The target is hydrogenase-1 operon protein HyaF from Candidatus Kryptonia. The site of interest combines a helical surface rich in glutamate and aspartate with neighbouring strands and loops that carry hydrophobic, polar and charged side chains.

Target sequence: MQPDLMNAVFLLSEIKHALVDLKNEGKKKVINLSNFPLSNDEARFIDEKLGRGNVKIIYEGTELTVWQETGISGVWWGEYRNSNGKVILRTIEITFYPELAMSQIEDIEEGIDKLDEILKDLKGV

The starting binder is an antibody Fv: VH: EVKLVESGGGLVKPGGSLKLSCTASGIDFSKSRMSWVRQIPEKRLEWVASIWTSGKGFYPDSVKGRFTISRDNVRNILYLQMSSLRSEDTALYYCARGRRFDYWGQGTLVTVSS VL: DIVMTQAAFSNPVTLGTSASISCRSTKSLLQNGAWPRLYWYLQKPGQSPQLLIYQNLIRASGVPDRFSSSGSGTDFTLRISRVEAEDVGVYYCAQGLEYPYTFGGGTKLEIK

Backbone model:
């Protein structure tokens, strides 16, 4: 193992282990890239080896978040920005789809209540 | 430049009532969940109420049945109607935005004392 | 209800060194995922609470990168590298997994 790629190899190994756990147990994982001291060469190497898949998910709230599936199914880039547009977190997320992009049950319940209000207003007209 | 400003706090006797207001600017109020959180000085924070954009309110057991959260989406005002006040309701009351409480007002003091 | 537990005081720290603040929950905050529903707030003297970190990993707008949080489903640590005088205050953890939303008792950060 070349010393200049050591952290990249450790990261790829962690990703592989997480994919095995996802396949066998449905276990999801988020890797905080701020905890991996990657050189510029190592970051380019990881980007090339993971590649780019066909799915991108964008959260367009006050804070912009982008998830891009890599060329390896179940492995996603995550890029979290603050309200000023500065990147504050980069992740690799091992999952079927990004957890934070999902509608939660509580949000769906709120949506049902909202539709009930809309329907009541239309009846009252 | 989000700004949340609470008002309506004051001194009230046990068993009394008080209505708090929170005026919001710099946010899309009608699309935001809103909450009230209270703090006894130098003590823990306690969630008091949340309201969905639909107007549905939620409460912990400590205030359920006595407090009512409501909102005016036209004027961007959050309310907390408090009834049957007890001495343990004495606290600084903050309004806070969203699921994360990412913005807080300055608080309005409610003192319940005989 | 989920109980959030913090020590009332951290060990006093020297300016420019690191501090750590612990938080524990009585229930896993992960609930079928990899993102703990854990929040950190700072209340500086005489101020309202301010959000520092949400979902355990994501810093709120305006929060310096010397603040970070790590942890398992029930055990969490806020780390402050290169502590500055403006970091003085009380740090609260909180859970947003289920009602009632609950806060820890707060940990006061003190400078030597």
């Amino acid at each position: 193992m070349q010393p200049d790629l050591m952290n990249a190899v450790f990261l790829l190994s962690e990703i592989k282990h997480a994919l095995v756990d996802l396949k066998n147990e449905g276990k999801k994982k988020v890797i905080n890239l701020s905890n991996f001291p990657l050189s510029n060469d190592e970051a380019r190497f990881i980007d090339e080896k993971l590649g780019r898949g066909n799915v991108k998910i964008i959260y367009e709230g006050t804070e912009l978040t982008v998830w891009q599936e890599t060329g390896i199914s179940g492995v996603w880039w995550g890029e979290y920005r603050n309200s000023n547009g500065k990147v504050i977190l980069r992740t690799i997320e091992i999952t079927f789809y990004p957890e934070l992009a999902m509608s939660q049950i509580e949000d769906i319940e709120e949506g049902i209540d909202k539709l009930d209000e809309i329907l009541k207003d239309l009846k009252g007209v | 430049e989000v700004k949340l400003v609470e008002s309506g706090g004051g001194l009230v006797k046990p068993g009394g009532s008080l209505k708090l207001s929170c005026t919001a600017s710099g946010i899309d109020f009608s699309k935001s969940r809103m909450s009230w959180v209270r703090q006894i000085p130098e003590k823990r924070l306690e969630w008091v109420a949340s309201i969905w954009t639909s107007g549905k309110g939620f409460y912990p057991d400590s205030v359920k049945g006595r407090f009512t959260i409501s909102r005016d989406n036209v004027r961007n005002i959050l309310y907390l109607q408090m009834s049957s006040l007890r001495s343990e309701d004495t606290a600084l009351y903050y309004c806070a935005r969203g699921r994360r409480f990412d913005y807080w007002g300055q608080g309005t003091l409610v003192t319940v004392s005989s | 209800d989920i109980v959030m537990t913090q020590a009332a005081f951290s060990n006093p720290v020297t300016l420019g060194t690191s501090a750590s603040i612990s938080c524990r929950s009585t229930k896993s905050l992960l609930q079928n995922g990899a993102w703990p529903r854990l929040y950190w707030y700072l209340q500086k003297p005489g101020q309202s609470p301010q959000l520092l970190i949400y979902q355990n990993l994501i810093r709120a707008s305006g929060v310096p990168d010397r603040f970070s949080s790590s942890g398992s489903g029930t055990d969490f640590t806020l780390r402050i590298s290169r502590v500055e005088a403006e970091d003085v205050g009380v740090y609260y953890c909180a859970q947003g997994l289920e009602y009632p939303y609950t806060f820890g008792g707060g940990t006061k950060l003190e400078i030597k």

Residues are numbered sequentially along each chain, not by an antibody convention. All structures and binding effects here are computed, and none has been measured.

The first variant combines light-chain G33H in CDR-L1 with light-chain L57K in CDR-L2, and predicted affinity is about unchanged. The model cannot place the antibody reliably on the target with or without these substitutions, so there are no dependable contacts to interpret. The starting design remains the running best.

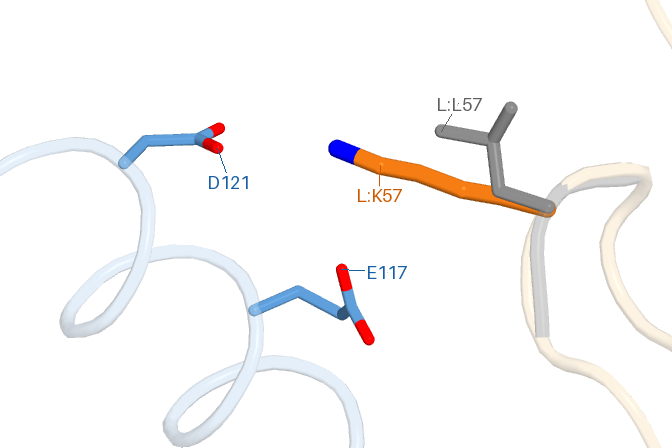
Light-chain L57K with target Glu117 and Asp121, the old binder overlaid on the new pose; close-ups show the old side chain in gray, the new in orange and target residues in blue. The close-ups each come from a single predicted structure, whose polar contacts are dashed; only those that persist from model to model count as bonds in the text.

With light-chain Y99R in CDR-L3, predicted affinity rises. The antibody now takes up a defined position, with the new arginine forming a salt bridge to target Glu106. A positive charge plausibly anchors the loop on this acidic helix in a way that neutral tyrosine cannot. This variant becomes the running best.

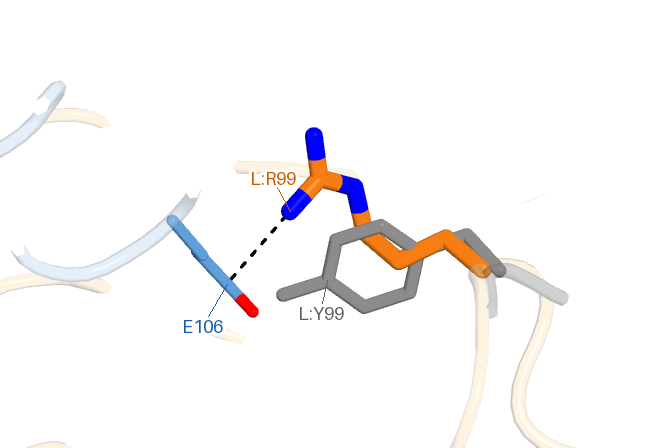
Light-chain Y99R with target Glu106.

Heavy-chain S54T in CDR-H2 and light-chain A34Y in CDR-L1 are together expected to help. Threonine keeps serine's hydrogen bond to target Asp113 and, with its extra methyl group, also rests against Asp113 and Lys114. Tyrosine retains alanine's contacts with target Lys28, Lys29 and Val30 and its backbone hydrogen bond to Glu99. It extends the packing to target Glu93, Thr95 and Glu99, and adds hydrogen bonds to Glu93 and the Glu99 backbone. Light-chain Asn32 loses a backbone hydrogen bond to target Lys28. Both substitutions are carried forward, although this variant cannot divide the credit between them.

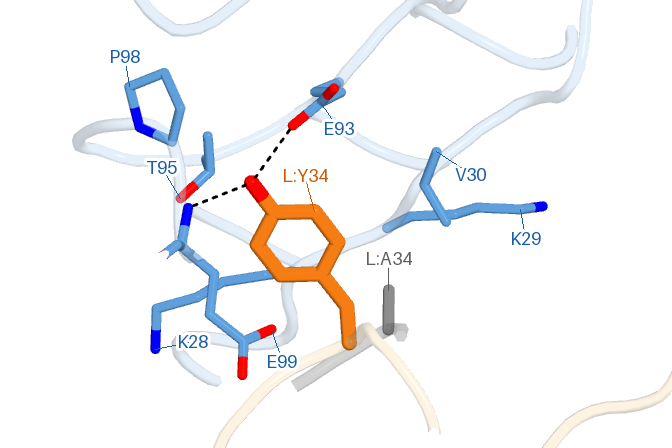
Light-chain A34Y with target Lys28, Val30, Glu93, Thr95 and Glu99.

Light-chain I58L, in CDR-L2, makes the antibody more likely to bind, by the model. Isoleucine meets only target Tyr80, whereas leucine also reaches Ile88 and Leu89, and light-chain Leu57 gains contact with target Leu89. The two side chains are isomers, so the likely advantage is shape: branching farther from the backbone seems to suit this hydrophobic patch. The leucine is kept.

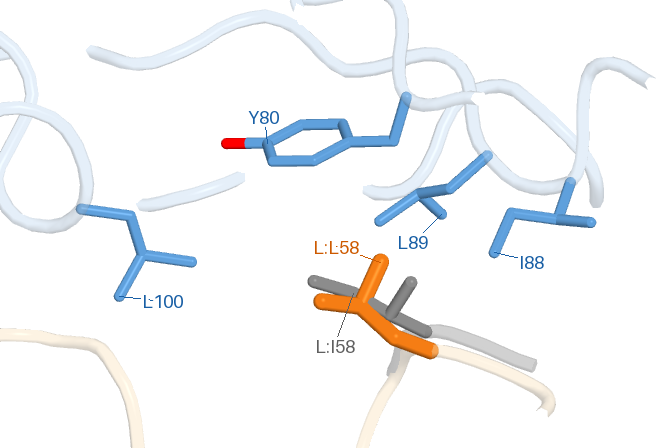
Light-chain I58L with target Tyr80, Ile88, Leu89 and Leu100.

With light-chain Y34W, predicted affinity falls sharply. Tryptophan still lies against target Lys28 and Glu99, but loses the packing with Val30, Glu93 and Thr95 and the hydrogen bonds to Glu93 and the Glu99 backbone. Heavy-chain Trp52 also loses a hydrogen bond to target Glu106. The bulkier ring, which has no hydroxyl, apparently cannot reproduce tyrosine's fit. Tyrosine stays.

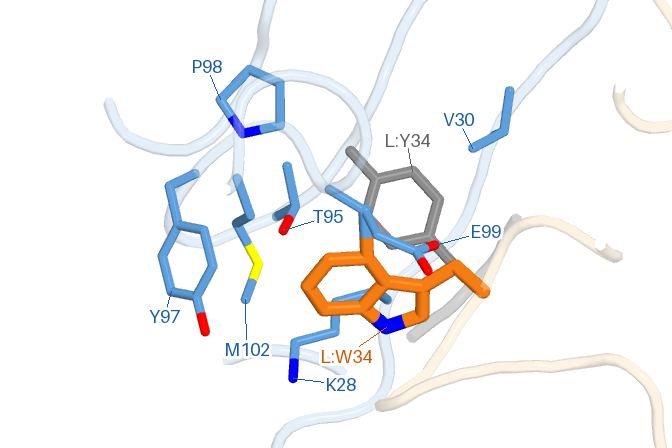
Light-chain Y34W with target Lys28, Val30, Thr95 and Glu99.

Heavy-chain T54N is expected to hurt. Asparagine keeps the hydrogen bond to target Asp113 and adds one to Glu117, but gives up threonine's packing against Asp113 and Lys114. Because polar groups can also bond to water, a new hydrogen bond may not repay the loss of close packing. The running best keeps threonine.

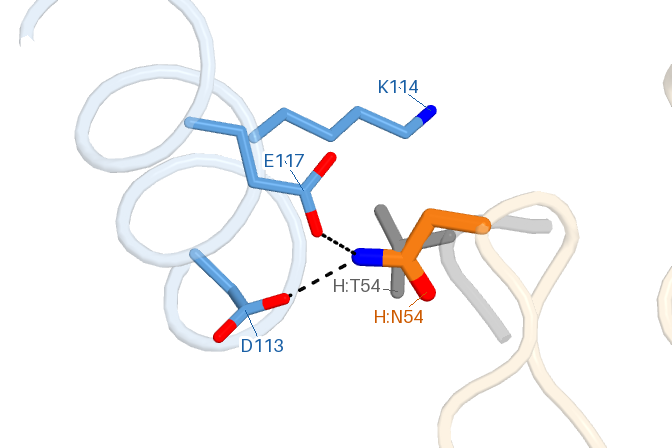
Heavy-chain T54N with target Asp113, Lys114 and Glu117.

Light-chain W35F, in CDR-L1, raises predicted affinity. Phenylalanine preserves the contacts with target Tyr80, Leu89, Glu99 and Leu100, including the backbone hydrogen bond to Glu99, but no longer reaches Val30. Nearby, light-chain Asn32 gains backbone and side-chain hydrogen bonds to target Lys28, while light-chain Leu57 loses touch with target Leu89. The smaller ring may let its loop settle more favorably. It joins the running best.

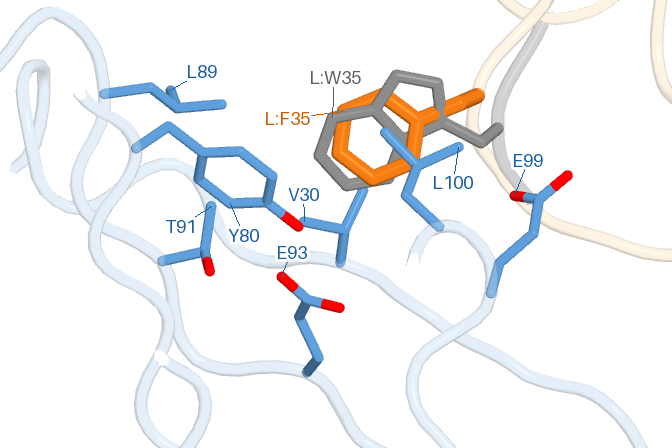
Light-chain W35F with target Val30, Tyr80, Leu89, Glu99 and Leu100.

Pairing heavy-chain K56R in CDR-H2 with light-chain R59N in CDR-L2 leaves predicted affinity about level. Before and after, the first position only grazes target Asp113 and the second only brushes target Ile88, which probably explains their tolerance. Heavy-chain Thr54 gains packing with target Glu117, and light-chain Asn32 loses its side-chain hydrogen bond to target Lys28. Neither substitution is kept.

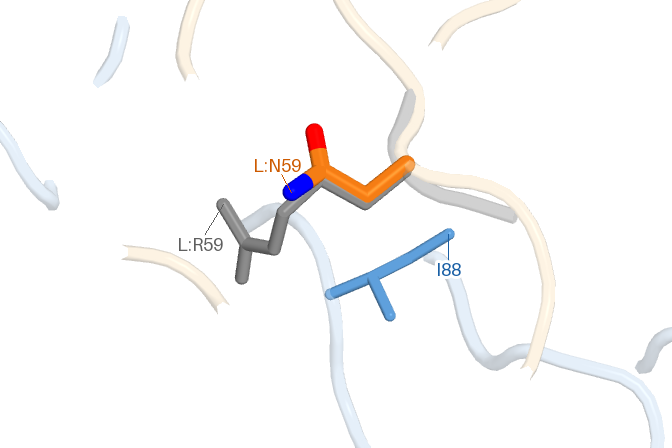
Light-chain R59N with target Ile88.

Heavy-chain W52Y, in CDR-H2, is expected to make little difference. Tryptophan lies across target Glu109, Glu110 and Asp113. Tyrosine lets go of Asp113 but forms hydrogen bonds to Glu109 and the Glu106 backbone. Light-chain Arg99 gains a salt bridge to target Glu109, while heavy-chain Arg33 loses packing against target Glu106. The gains and losses appear to cancel, and tryptophan remains.

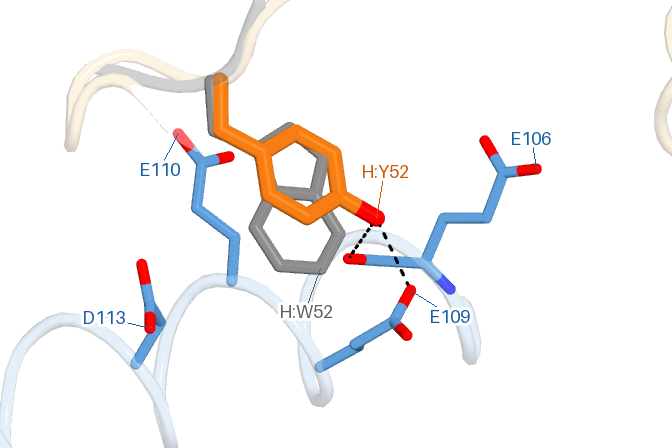
Heavy-chain W52Y with target Glu106, Glu109, Glu110 and Asp113.

The light-chain Y34A variant is far less likely to bind, by the model. Alanine touches target Lys29 and Val30 and keeps its backbone hydrogen bond to Glu99, but tyrosine's wider packing and other hydrogen bonds vanish. Light-chain Asn32 also loses its bonds to target Lys28, and new packing of light-chain Phe35 against target Val30 and Glu93 does not compensate. This single reversal isolates tyrosine as a major contributor, and the running best stands.

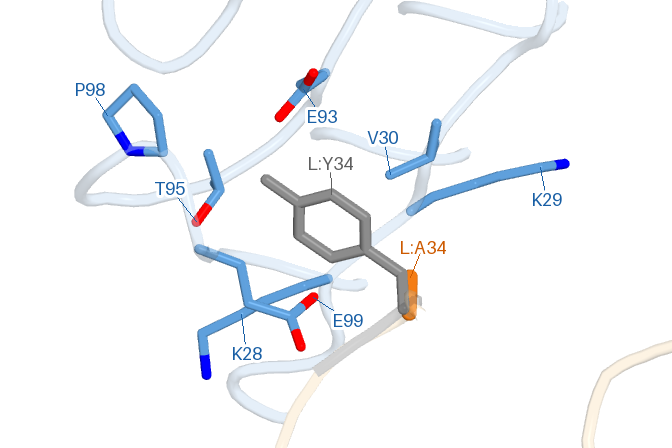
Light-chain Y34A with target Lys28, Lys29, Val30, Glu93, Thr95 and Glu99.

When light-chain G33R and L58Q are made together, predicted affinity falls steeply. In the running best, the glycine only skims target Glu99, while the leucine covers target Tyr80, Ile88 and Leu89. The variant has no reliable binding geometry, so contacts cannot identify the cause. Polar glutamine may suit the hydrophobic patch poorly, or arginine may crowd the loop. Neither is retained.

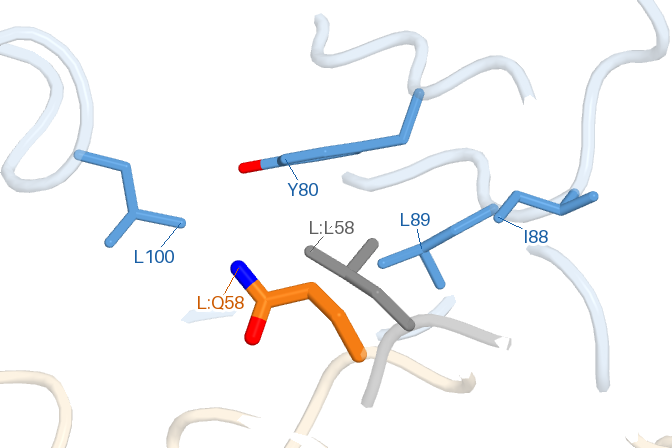
Light-chain L58Q with target Tyr80, Ile88, Leu89 and Leu100.

Light-chain L58M leaves the antibody about as likely to bind, by the model. Methionine holds on to target Ile88 and Leu89 but not Tyr80, and light-chain Leu57 regains contact with target Leu89. Light-chain Ser61 shifts a hydrogen bond from target Ser83 to Asn84, and light-chain Asn32 loses its backbone bond to target Lys28. A flexible hydrophobic chain seems an adequate substitute, but leucine stays.

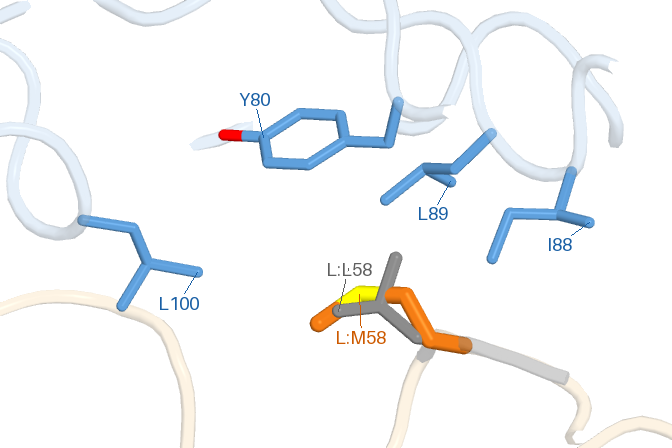
Light-chain L58M with target Tyr80, Ile88, Leu89 and Leu100.

Light-chain Y34A combined with light-chain F35Y is expected to hurt greatly. The original rings span a surface including target Val30, Tyr80, Glu93 and Leu100, whereas the variant cannot be positioned with confidence. Since Y34A alone already causes a large predicted loss, the effect of F35Y remains unresolved. Both are set aside.

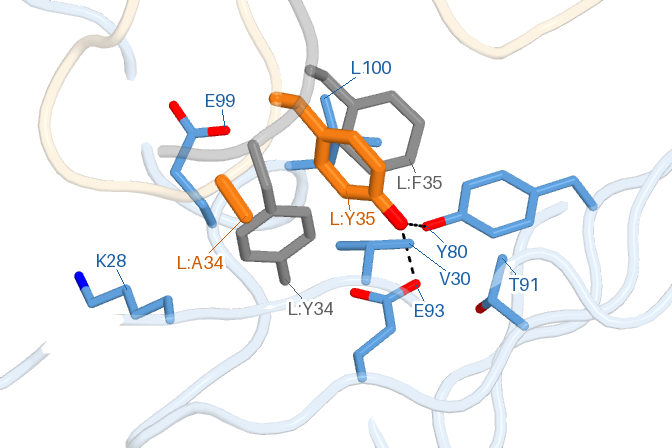
Light-chain Y34A and F35Y with target Lys28, Val30, Tyr80, Glu93, Glu99 and Leu100.

With light-chain L58I, predicted affinity falls. Isoleucine again touches only target Tyr80, giving up Ile88 and Leu89. Light-chain Phe35 also parts from target Leu89, and light-chain Asn32 loses a hydrogen bond to target Lys28. As both leucine and methionine fare better, branching next to the backbone looks like the drawback. Leucine is retained.

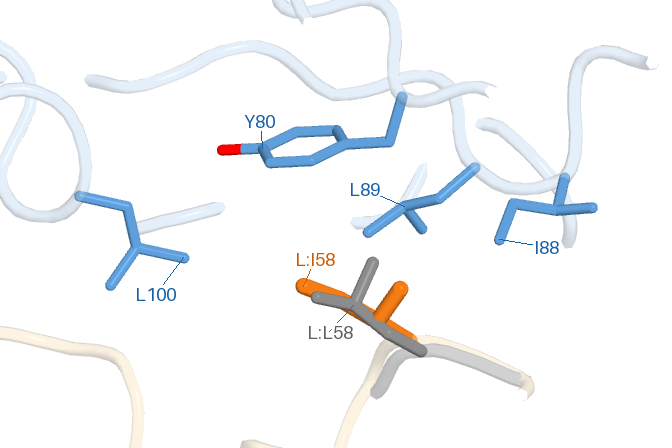
Light-chain L58I with target Tyr80, Ile88, Leu89 and Leu100.

The best design overall carries heavy-chain S54T and light-chain A34Y, W35F, I58L and Y99R. By the model it is far more likely to bind than the starting antibody, though confidence in its interface is only moderate.

Final sequence: VH: EVKLVESGGGLVKPGGSLKLSCTASGIDFSKSRMSWVRQIPEKRLEWVASIWTTGKGFYPDSVKGRFTISRDNVRNILYLQMSSLRSEDTALYYCARGRRFDYWGQGTLVTVSS VL: DIVMTQAAFSNPVTLGTSASISCRSTKSLLQNGYFPRLYWYLQKPGQSPQLLIYQNLLRASGVPDRFSSSGSGTDFTLRISRVEAEDVGVYYCAQGLERPYTFGGGTKLEIK

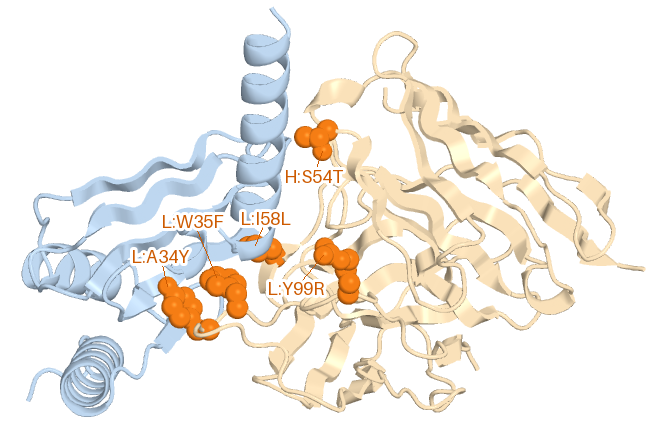
The whole final complex, with the target in pale blue, the binder in pale orange and side chains that differ from the start as orange spheres.

Against this target, the predictions favor positive charge facing the acidic surface. Light-chain Arg99 pairs with target Glu106. Other arginines, never varied, follow the same pattern: heavy-chain Arg33 with target Glu106, Asp107 and Glu110, heavy-chain Arg99 with target Asp107, heavy-chain Arg100 with target Glu63, and light-chain Arg37 with target Glu99.

The predictions also favor closely fitted packing. On the light chain, that means tyrosine at position 34 for packing and hydrogen bonds together, phenylalanine over tryptophan at 35, and leucine or methionine at 58 to reach target Ile88 and Leu89. On the heavy chain, threonine is preferred to asparagine at 54, and either tryptophan or tyrosine serves at 52. The predictions argue against alanine or tryptophan at light-chain 34, isoleucine at light-chain 58, and the light-chain combination of G33R with L58Q.